Target, ribosome-binding factor A from Spirochaetales: MGNFRLQKVEHQITQIVSELILKGEIKDHRVNSMLSISAVEVSRDLAYARIHISAFLKDRELGEAVEGLNSAAGFIQRQLGKRMRTRNTPKLTFVRDDGISKGFEVTQKLKELNVQQQEPGEDDPSGSDSHT

Starting nanobody, numbered sequentially along its chain: QVQLQESGGGLVQAGGSLRLSCAASGRGVRILIMAWFRQTPGKEREFVAAINWIADDTLYADSVKGRLTISRGNAKNTVSLQMNVLKPDDTAVYYCAASALEYSGVKYYWGQGTQVTVSS

Predicted starting complex, target first:
């Protein structure tokens, strides 16, 4: 039950911060509009949030982008507070994540697992004869 | 959930052109970024190009700048990759990728890939 409230706040942070990034509202030259949020973790007291940032960019550029986001963390926190209309807005820390590359690897492994679980002989329903 | 379907791959002579397309479908789809990657056998998948669905900003790998152009397609939630002045080194499986905002958060999706072969 407490997990439900945290997930709701994490979702709101994801939506709001994603829009700020994609619309180019963060004024730091290291922050570009191709950054993605791969995860948001909010502390149980709602005082702190860790935002995982991934991108299609090369590793060096992602590191610089995360530094830019952390430099703008106060601005982003203020914008978050306005849009969430909460009395207390979490302090934000942005961390690097290779999530797009990792996400691709996870998706490929899931495809491999699905193929393995659906071994040709087992998934071929001999009863695909949807008899009447 | 979001499904990505690539099309337009094939065989082309060096110096030629090819246009790839990728359509994103699914219930409640709000695309944030769409991108193209490519992979040759024995190598890691590499980034080609991306487009931001909100601001229409684009990003290209240095190896393809000036030759490949990413843009929105004519159909809803469709991205295109116009490929000009193709080189044998451009031979690869091209994958479409997308990030989408869902009520459960940002999710990442990959297509099945389409083969591009550039003959010398």
């Amino acid at each position: 039950m407490g997990n439900f409230r945290l997930q709701k706040v994490e979702h709101q942070i994801t939506q709001i911060v994603s829009e700020l990034i994609l619309k180019g509202e963060i004024k730091d030259h290291r922050v570009n509009s191709m950054l993605s949020i791969s995860a948001v973790e909010v502390s149980r007291d709602l005082a702190y949030a860790r935002i995982h940032i991934s991108a299609f960019l090369k590793d060096r550029e992602l590191g610089e982008a995360v530094e830019g986001l952390n430099s703008a963390a106060g601005f982003i926190q203020r914008q978050l507070g306005k849009r969430m209309r909460t009395r207390n807005t979490p302090k934000l820390t942005f961390v690097r994540d290779d999530g797009i590359s990792k996400g691709f690897e996870v998706t490929q492994k899931l495809k491999e697992l699905n193929v393995q679980q659906q071994e040709p002989g087992e998934d071929d329903p001999s009863g695909s004869d949807s008899h009447t | 959930q979001v499904q990505l379907q690539e099309s337009g791959g094939g065989l082309v002579q060096a110096g030629g052109s090819l246009r790839l397309s990728c359509a994103a479908s699914g219930r409640g789809v709000r695309i944030l970024i769409m991108a193209w990657f490519r992979q040759t056998p024995g190598k890691e998948r590499e980034f080609v190009a991306a487009i931001n669905w909100i601001a229409d900003d684009t990003l290209y790998a240095d190896s393809v700048k000036g030759r490949l152009t990413i843009s929105r397609g004519n159909a809803k939630n469709t991205v295109s990759l116009q490929m000009n002045v193709l080189k044998p080194d451009d031979t690869a499986v091209y994958y479409c990728a997308a990030s989408a905002l869902e009520y459960s958060g940002v999710k990442y999706y990959w297509g099945q890939g389409t083969q591009v072969t550039v003959s010398s």

All structures and binding outcomes described here were predicted by computation, and none was measured.

## Candidate 1

By the model's reckoning, the A35P+G105F variant was a weaker binder than the starting sequence, which remained the parent. In CDR1, proline lay against target F56 as alanine had, while the new phenylalanine in CDR3 only grazed target S38. These contacts did not explain the decline. Proline may have disturbed its strand, or the loop may have needed the flexibility of glycine.

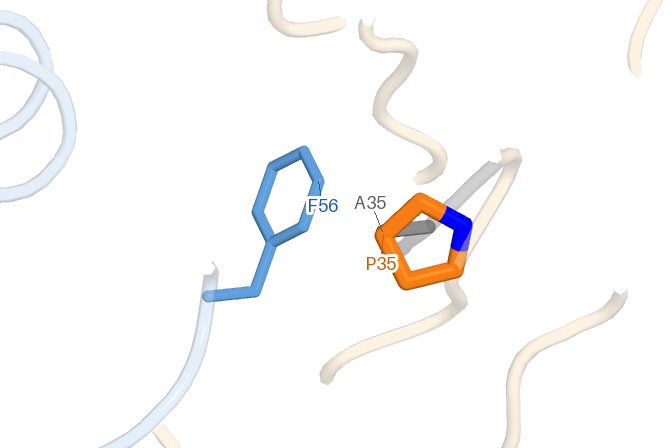
A35P beside target F56, with the old side chain in gray, the new one in orange and the target in blue. Only one of the repeated predictions is pictured each time, with dashes for its possible hydrogen bonds; the discussion ignores those that don't recur across predictions.

## Candidate 2

After I54V+S99A, the binder was predicted to hold the target more tightly than the parent sequence did. Valine in CDR2 preserved the packing against target L22 and K23, and alanine in CDR3 brushed target S36 as serine had. With the contacts unchanged, the cause was unclear, although removing a partly buried hydroxyl can lower the cost of shedding water. Both mutations were carried forward.

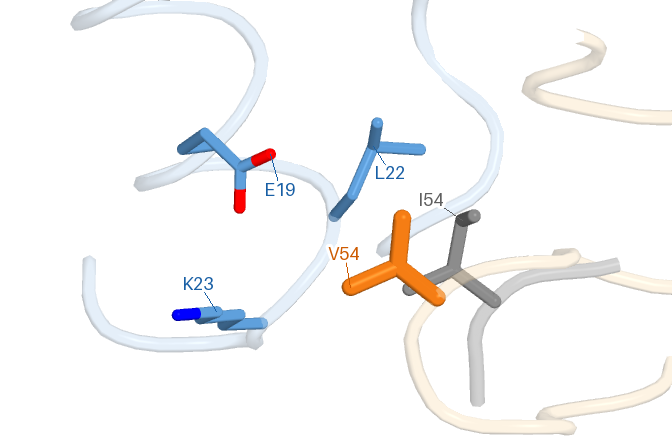
I54V with target E19, L22 and K23.

## Candidate 3

L32E+V106T presumably made the binder superior to the parent sequence. Glutamate in CDR1 rested on target L22, as leucine had. In CDR3, threonine kept valine's contact with target S36 and its main-chain hydrogen bond to I37, but no longer packed against I37. Binder Y108 also lost its packing with target S36. Polar side chains may have suited one or both sites better, and the pair was retained.

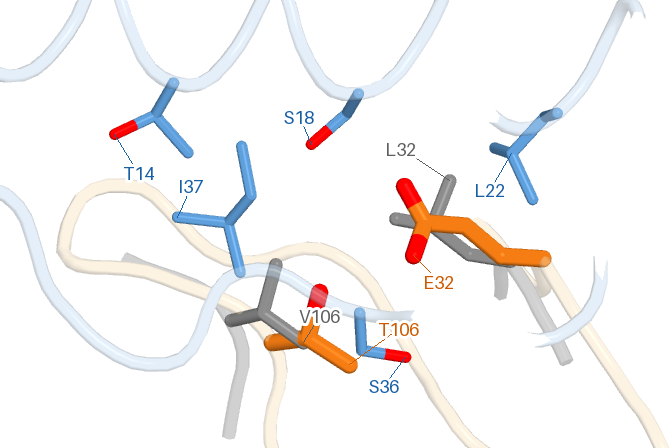
L32E and V106T with target T14, S18, L22, S36 and I37.

## Candidate 4

R30I+I33T probably left the nanobody binding far less tightly, and was discarded. Binder I33 had spanned target L22, M34 and F56, whereas the smaller, polar threonine reached only F56. Position 30 lost a glancing contact with target Q15. Binder E32, N52 and V54 also lost contacts with target L22 or K23, suggesting a loosened grip on that helix, which new contacts from binder W110 to target I100 and G103 did not offset.

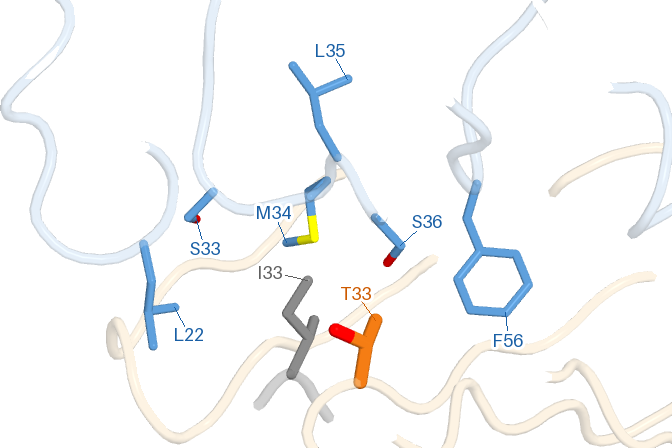
I33T with target L22, S33, M34, L35, S36 and F56.

## Candidate 5

The I33F+T106V variant lost a great deal of predicted affinity and was not kept. Phenylalanine retained target M34 and F56 but exchanged L22 for S36, and binder A99 lost the packing it had by then acquired against F56. Valine regained its contact with target I37. The aromatic ring may have fitted the hydrophobic patch poorly, though the reversion at 106 could also have contributed.

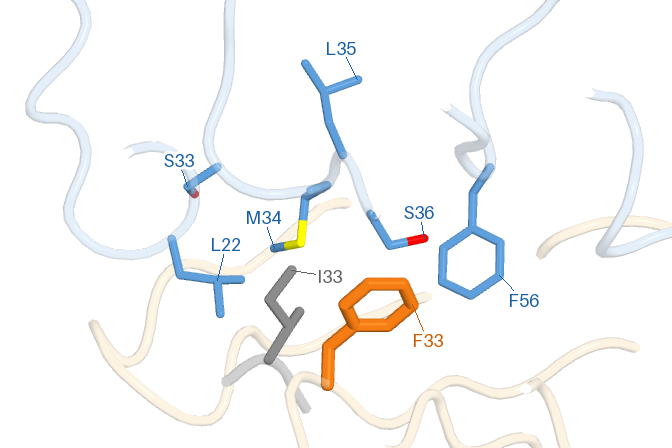
I33F with target L22, S33, M34, L35, S36 and F56.

## Candidate 6

The model rated A55I+G105E a much weaker binder than the parent sequence, which stayed in place. In CDR2, isoleucine replaced faint contacts to target L22 and K23 with firmer packing on K23. Glutamate, like glycine before it, only skimmed target T14, I37 and S38. The contacts offered no explanation, but both replacements of binder G105 had now accompanied a decline, consistent with a need for glycine beside the main-chain pairing at 106.

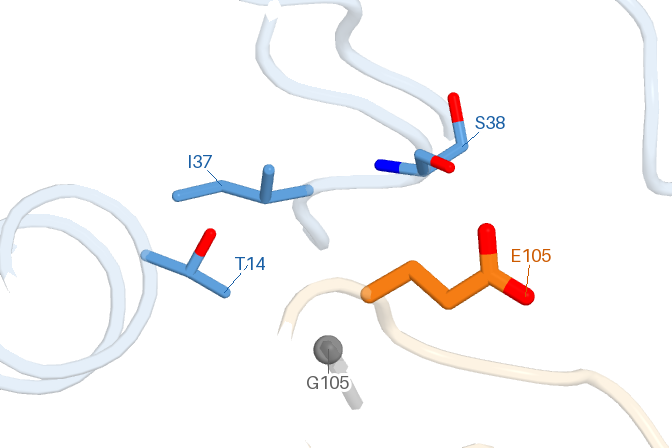
G105E with target T14, I37 and S38.

## Candidate 7

With I33V+A55R, the binder was expected to hold on about as tightly as the parent sequence, and did not replace it. Valine kept target M34 and F56 but fell short of L22. Arginine lay along target K23 and hydrogen-bonded to its backbone, where alanine had made only light contact. Either both changes were nearly neutral, or a gain at one position balanced a loss at the other.

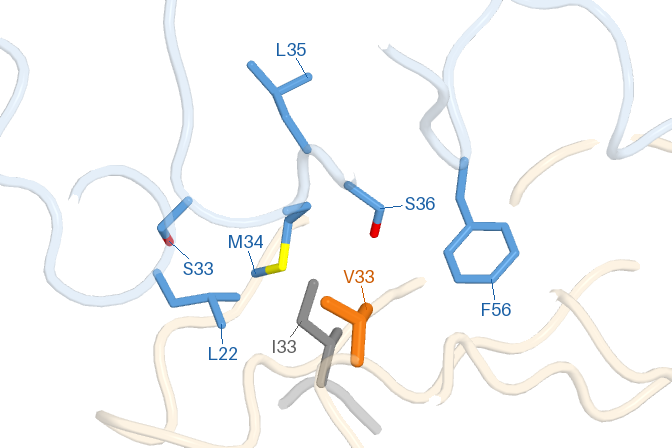
I33V with target L22, S33, M34, L35, S36 and F56.

## Candidate 8

For binding the target, D57Y+L101P was presumably inferior to the parent sequence, and it was dropped. Tyrosine in CDR2 traded aspartate's hydrogen bond to target S33 for packing against N32 and M34. Proline in CDR3 gave up leucine's light contacts with target T14, Q15 and S18. Binder R45 gained a hydrogen bond to target S101, but binder E32, I33 and N52 all lost contacts with target L22, which may have mattered more.

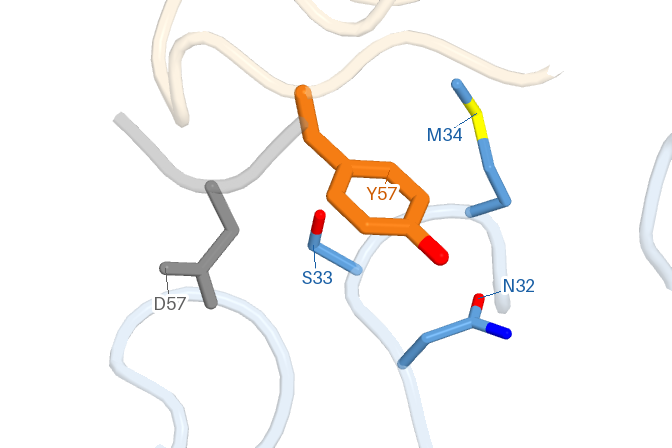
D57Y with target N32, S33 and M34.

## Candidate 9

A99M+Y103N probably left binding much weaker, and neither mutation was kept. Methionine reached target S36 as well as F56, while asparagine lost both the packing and the backbone hydrogen bond that tyrosine had made with target H11. The binder shifted, and its T106 no longer paired with the main chain of target I37. CDR3 thus lost two apparent anchors, perhaps through crowding at 99, removal of the ring at 103, or both.

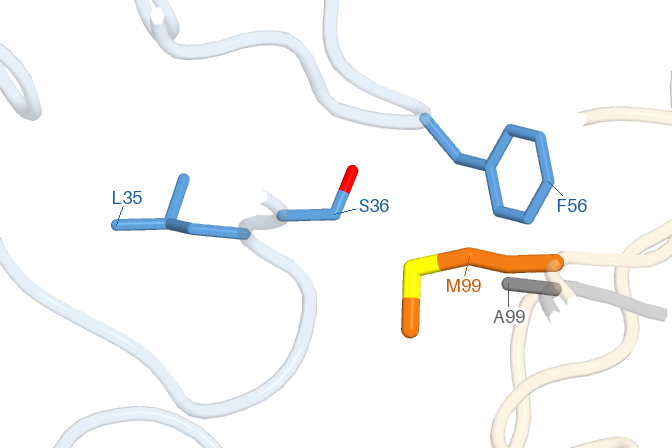
A99M with target L35, S36 and F56.

## Candidate 10

The A99G+Y103G variant lost computed affinity and was set aside. Without its methyl group, position 99 scarcely reached target F56, and position 103 kept only a trace of its contact with target H11, without the hydrogen bond. Binder Y108 regained packing against target S36. Besides removing contact surface, two glycines may have made CDR3 more costly to order on binding.

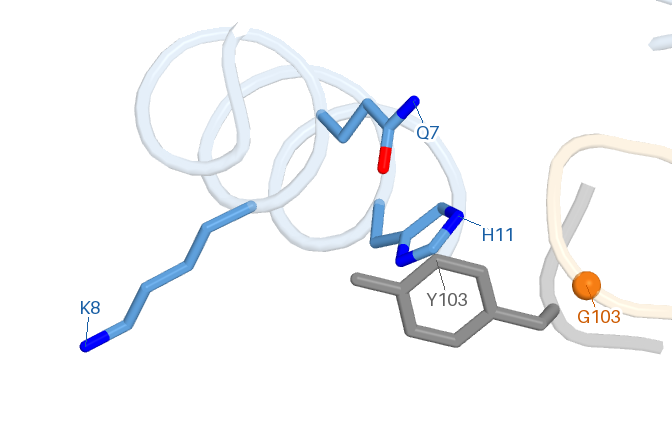
Y103G with target Q7, K8 and H11.

## Candidate 11

As modelled, V54Y+L101E was a far weaker binder than the parent sequence, which was retained. In the parent, V54 sat against target L22 and K23, and L101 lightly touched target T14, Q15 and S18. The variant could not be placed reliably on the target, so its contacts could not show whether the added bulk or the added charge was responsible.

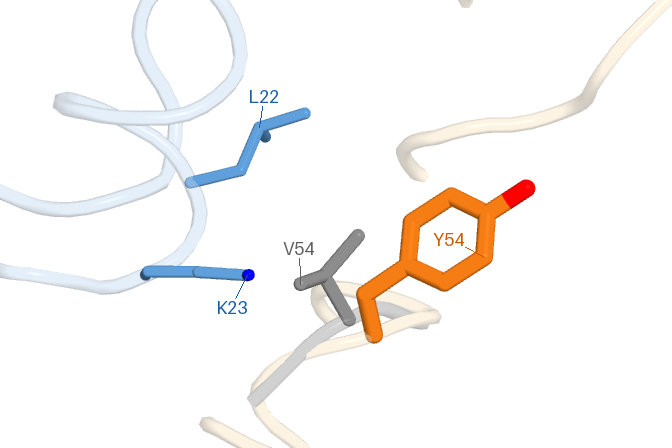
V54Y, overlaid on the pose of the parent sequence, with target L22 and K23.

## Candidate 12

After E32D+W53M, the binder was predicted to grip the target more tightly than the parent sequence did. The shorter aspartate still rested on target L22, and neither tryptophan nor methionine at 53 made a lasting target contact. Nearby, binder R30 formed a new salt bridge with target E19, so the mutations may have acted indirectly by repositioning CDR1. Both were carried forward.

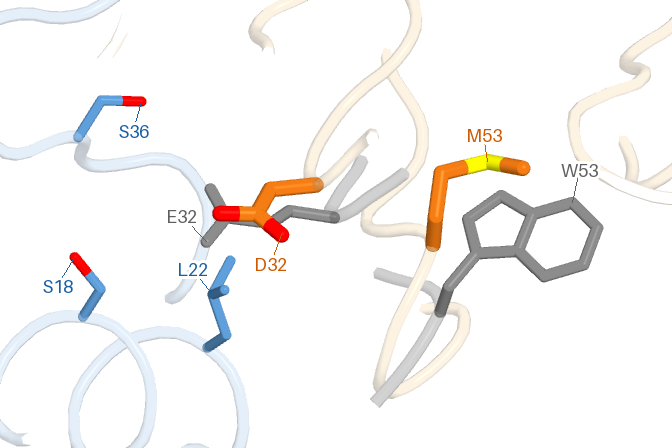
E32D and W53M with target S18, L22 and S36.

## Candidate 13

R30D+V54Y presumably made the binder inferior to the parent sequence, and was not adopted. Aspartate abolished the salt bridge to target E19, whose negative charge it would tend to repel. Tyrosine met target L22 and K23 as valine had. The binder moved, bringing its Y95 into packing and a hydrogen bond with target Q108. The charge reversal was a plausible cause, although V54Y had now appeared in two unfavorable candidates.

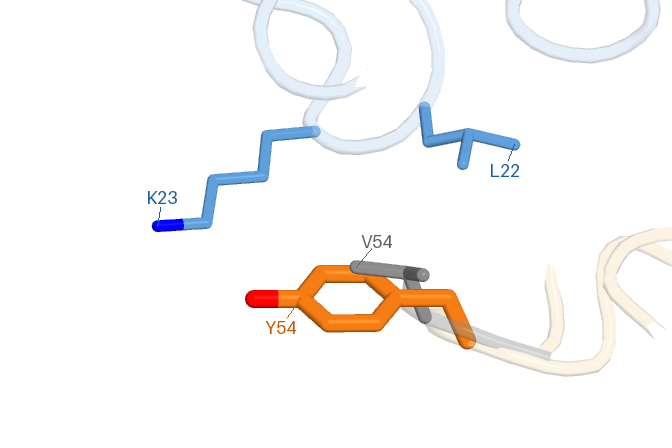
V54Y with target L22 and K23.

## Candidate 14

D32L+A99S, which restored two starting residues, probably left the nanobody binding less tightly, and the parent sequence stood. Leucine contacted target L22 as aspartate had. Serine only brushed target S36 and F56, whereas alanine had nestled against the F56 ring. This agreed with a preference for a small nonpolar residue at 99, although that change was never tested alone.

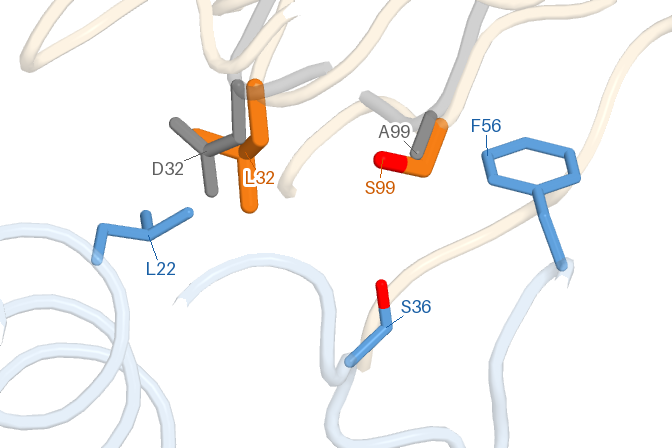
D32L and A99S with target L22, S36 and F56.

## Candidate 15

The D57E+T106I variant lost predicted affinity and was discarded. Glutamate maintained the hydrogen bond to target S33. Isoleucine kept the main-chain pairing with target I37 and added packing there, but lacked the hydroxyl with which threonine, in this parent, made a second bond to the I37 backbone. The pose changed, and binder Y95 met target F104. Either the missing hydroxyl or the longer acid could have been responsible.

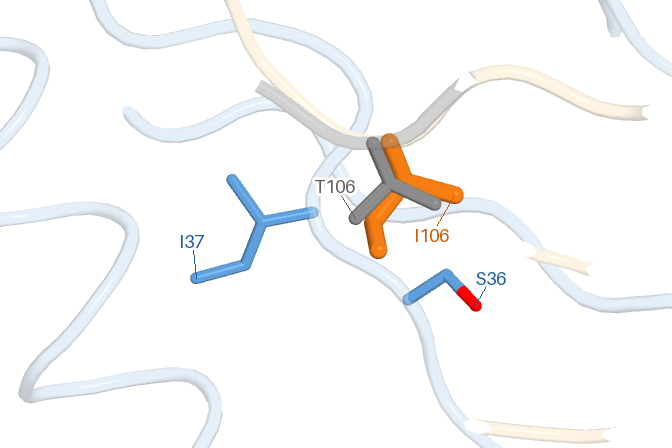
T106I with target S36 and I37.

## Candidate 16

By the model's estimate, I33T+Y103R bound more weakly than the parent sequence, and it was not kept. Threonine again retained target F56 while losing L22 and M34. Arginine preserved the backbone hydrogen bond to target H11 but not tyrosine's packing. As the binder shifted, its F47 and V54 lost target L57 and K23, respectively, and its Y95 and W110 gained target F104 and I100. The new contacts apparently did not make up for those lost.

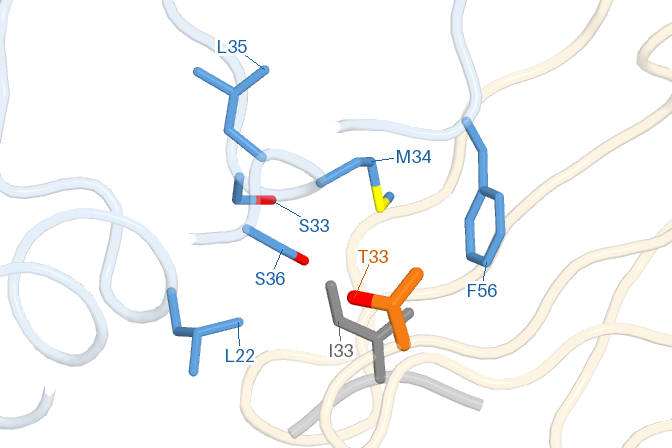
I33T with target L22, S33, M34, L35, S36 and F56.

## Final design and target preferences

The best design came from candidate 12 and carried L32D+W53M+I54V+S99A+V106T relative to the start. It was predicted to bind far better than the starting nanobody, and its interface was modelled with confidence.

Final sequence: QVQLQESGGGLVQAGGSLRLSCAASGRGVRIDIMAWFRQTPGKEREFVAAINMVADDTLYADSVKGRLTISRGNAKNTVSLQMNVLKPDDTAVYYCAAAALEYSGTKYYWGQGTQVTVSS

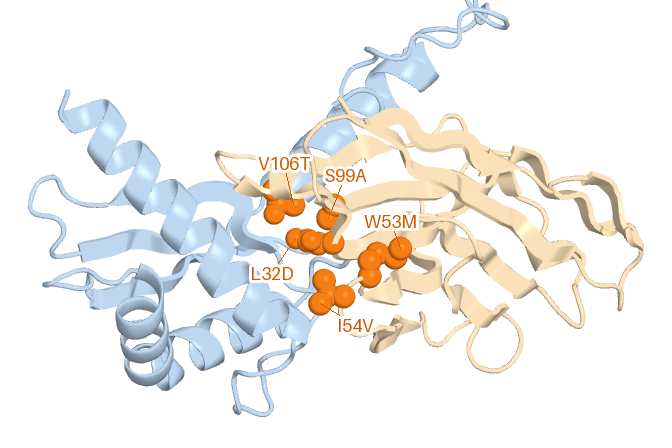
The final complex, with the target in pale blue, the binder in pale orange and the side chains that differ from the start as orange spheres.

Because mutations were tested in pairs, preferences at single positions remain inferences. The predictions favored close nonpolar packing around target L22, M34 and F56. Binder I33 bridged all three, with A35, F37, A97, A99 and Y108 surrounding target F56, A50 and L59 covering M34, and V54 meeting L22 and K23. A branched aliphatic residue suited binder position 33, where valine was tolerated alongside A55R, and alanine suited 99.

Around this core, the predictions favored specific polar partners: a positive binder R30 for target E19, binder N52 for the target L22 backbone and S33, and the short acid D57 also for target S33. Aspartate was the preferred residue at binder position 32. In CDR3, aromatic Y103 engaged target H11, T106 bonded to the target I37 backbone through both main chain and hydroxyl, and Y108 hydrogen-bonded to target S36 and S54.

The predictions disfavored binders with threonine or phenylalanine at 33, tyrosine at 54, proline at 35 or 101, or a purely hydrophobic residue at 106, as well as those replacing R30, D57, A99, Y103 or G105. New contacts with target residues 100 to 108 did not compensate for losses at the main site.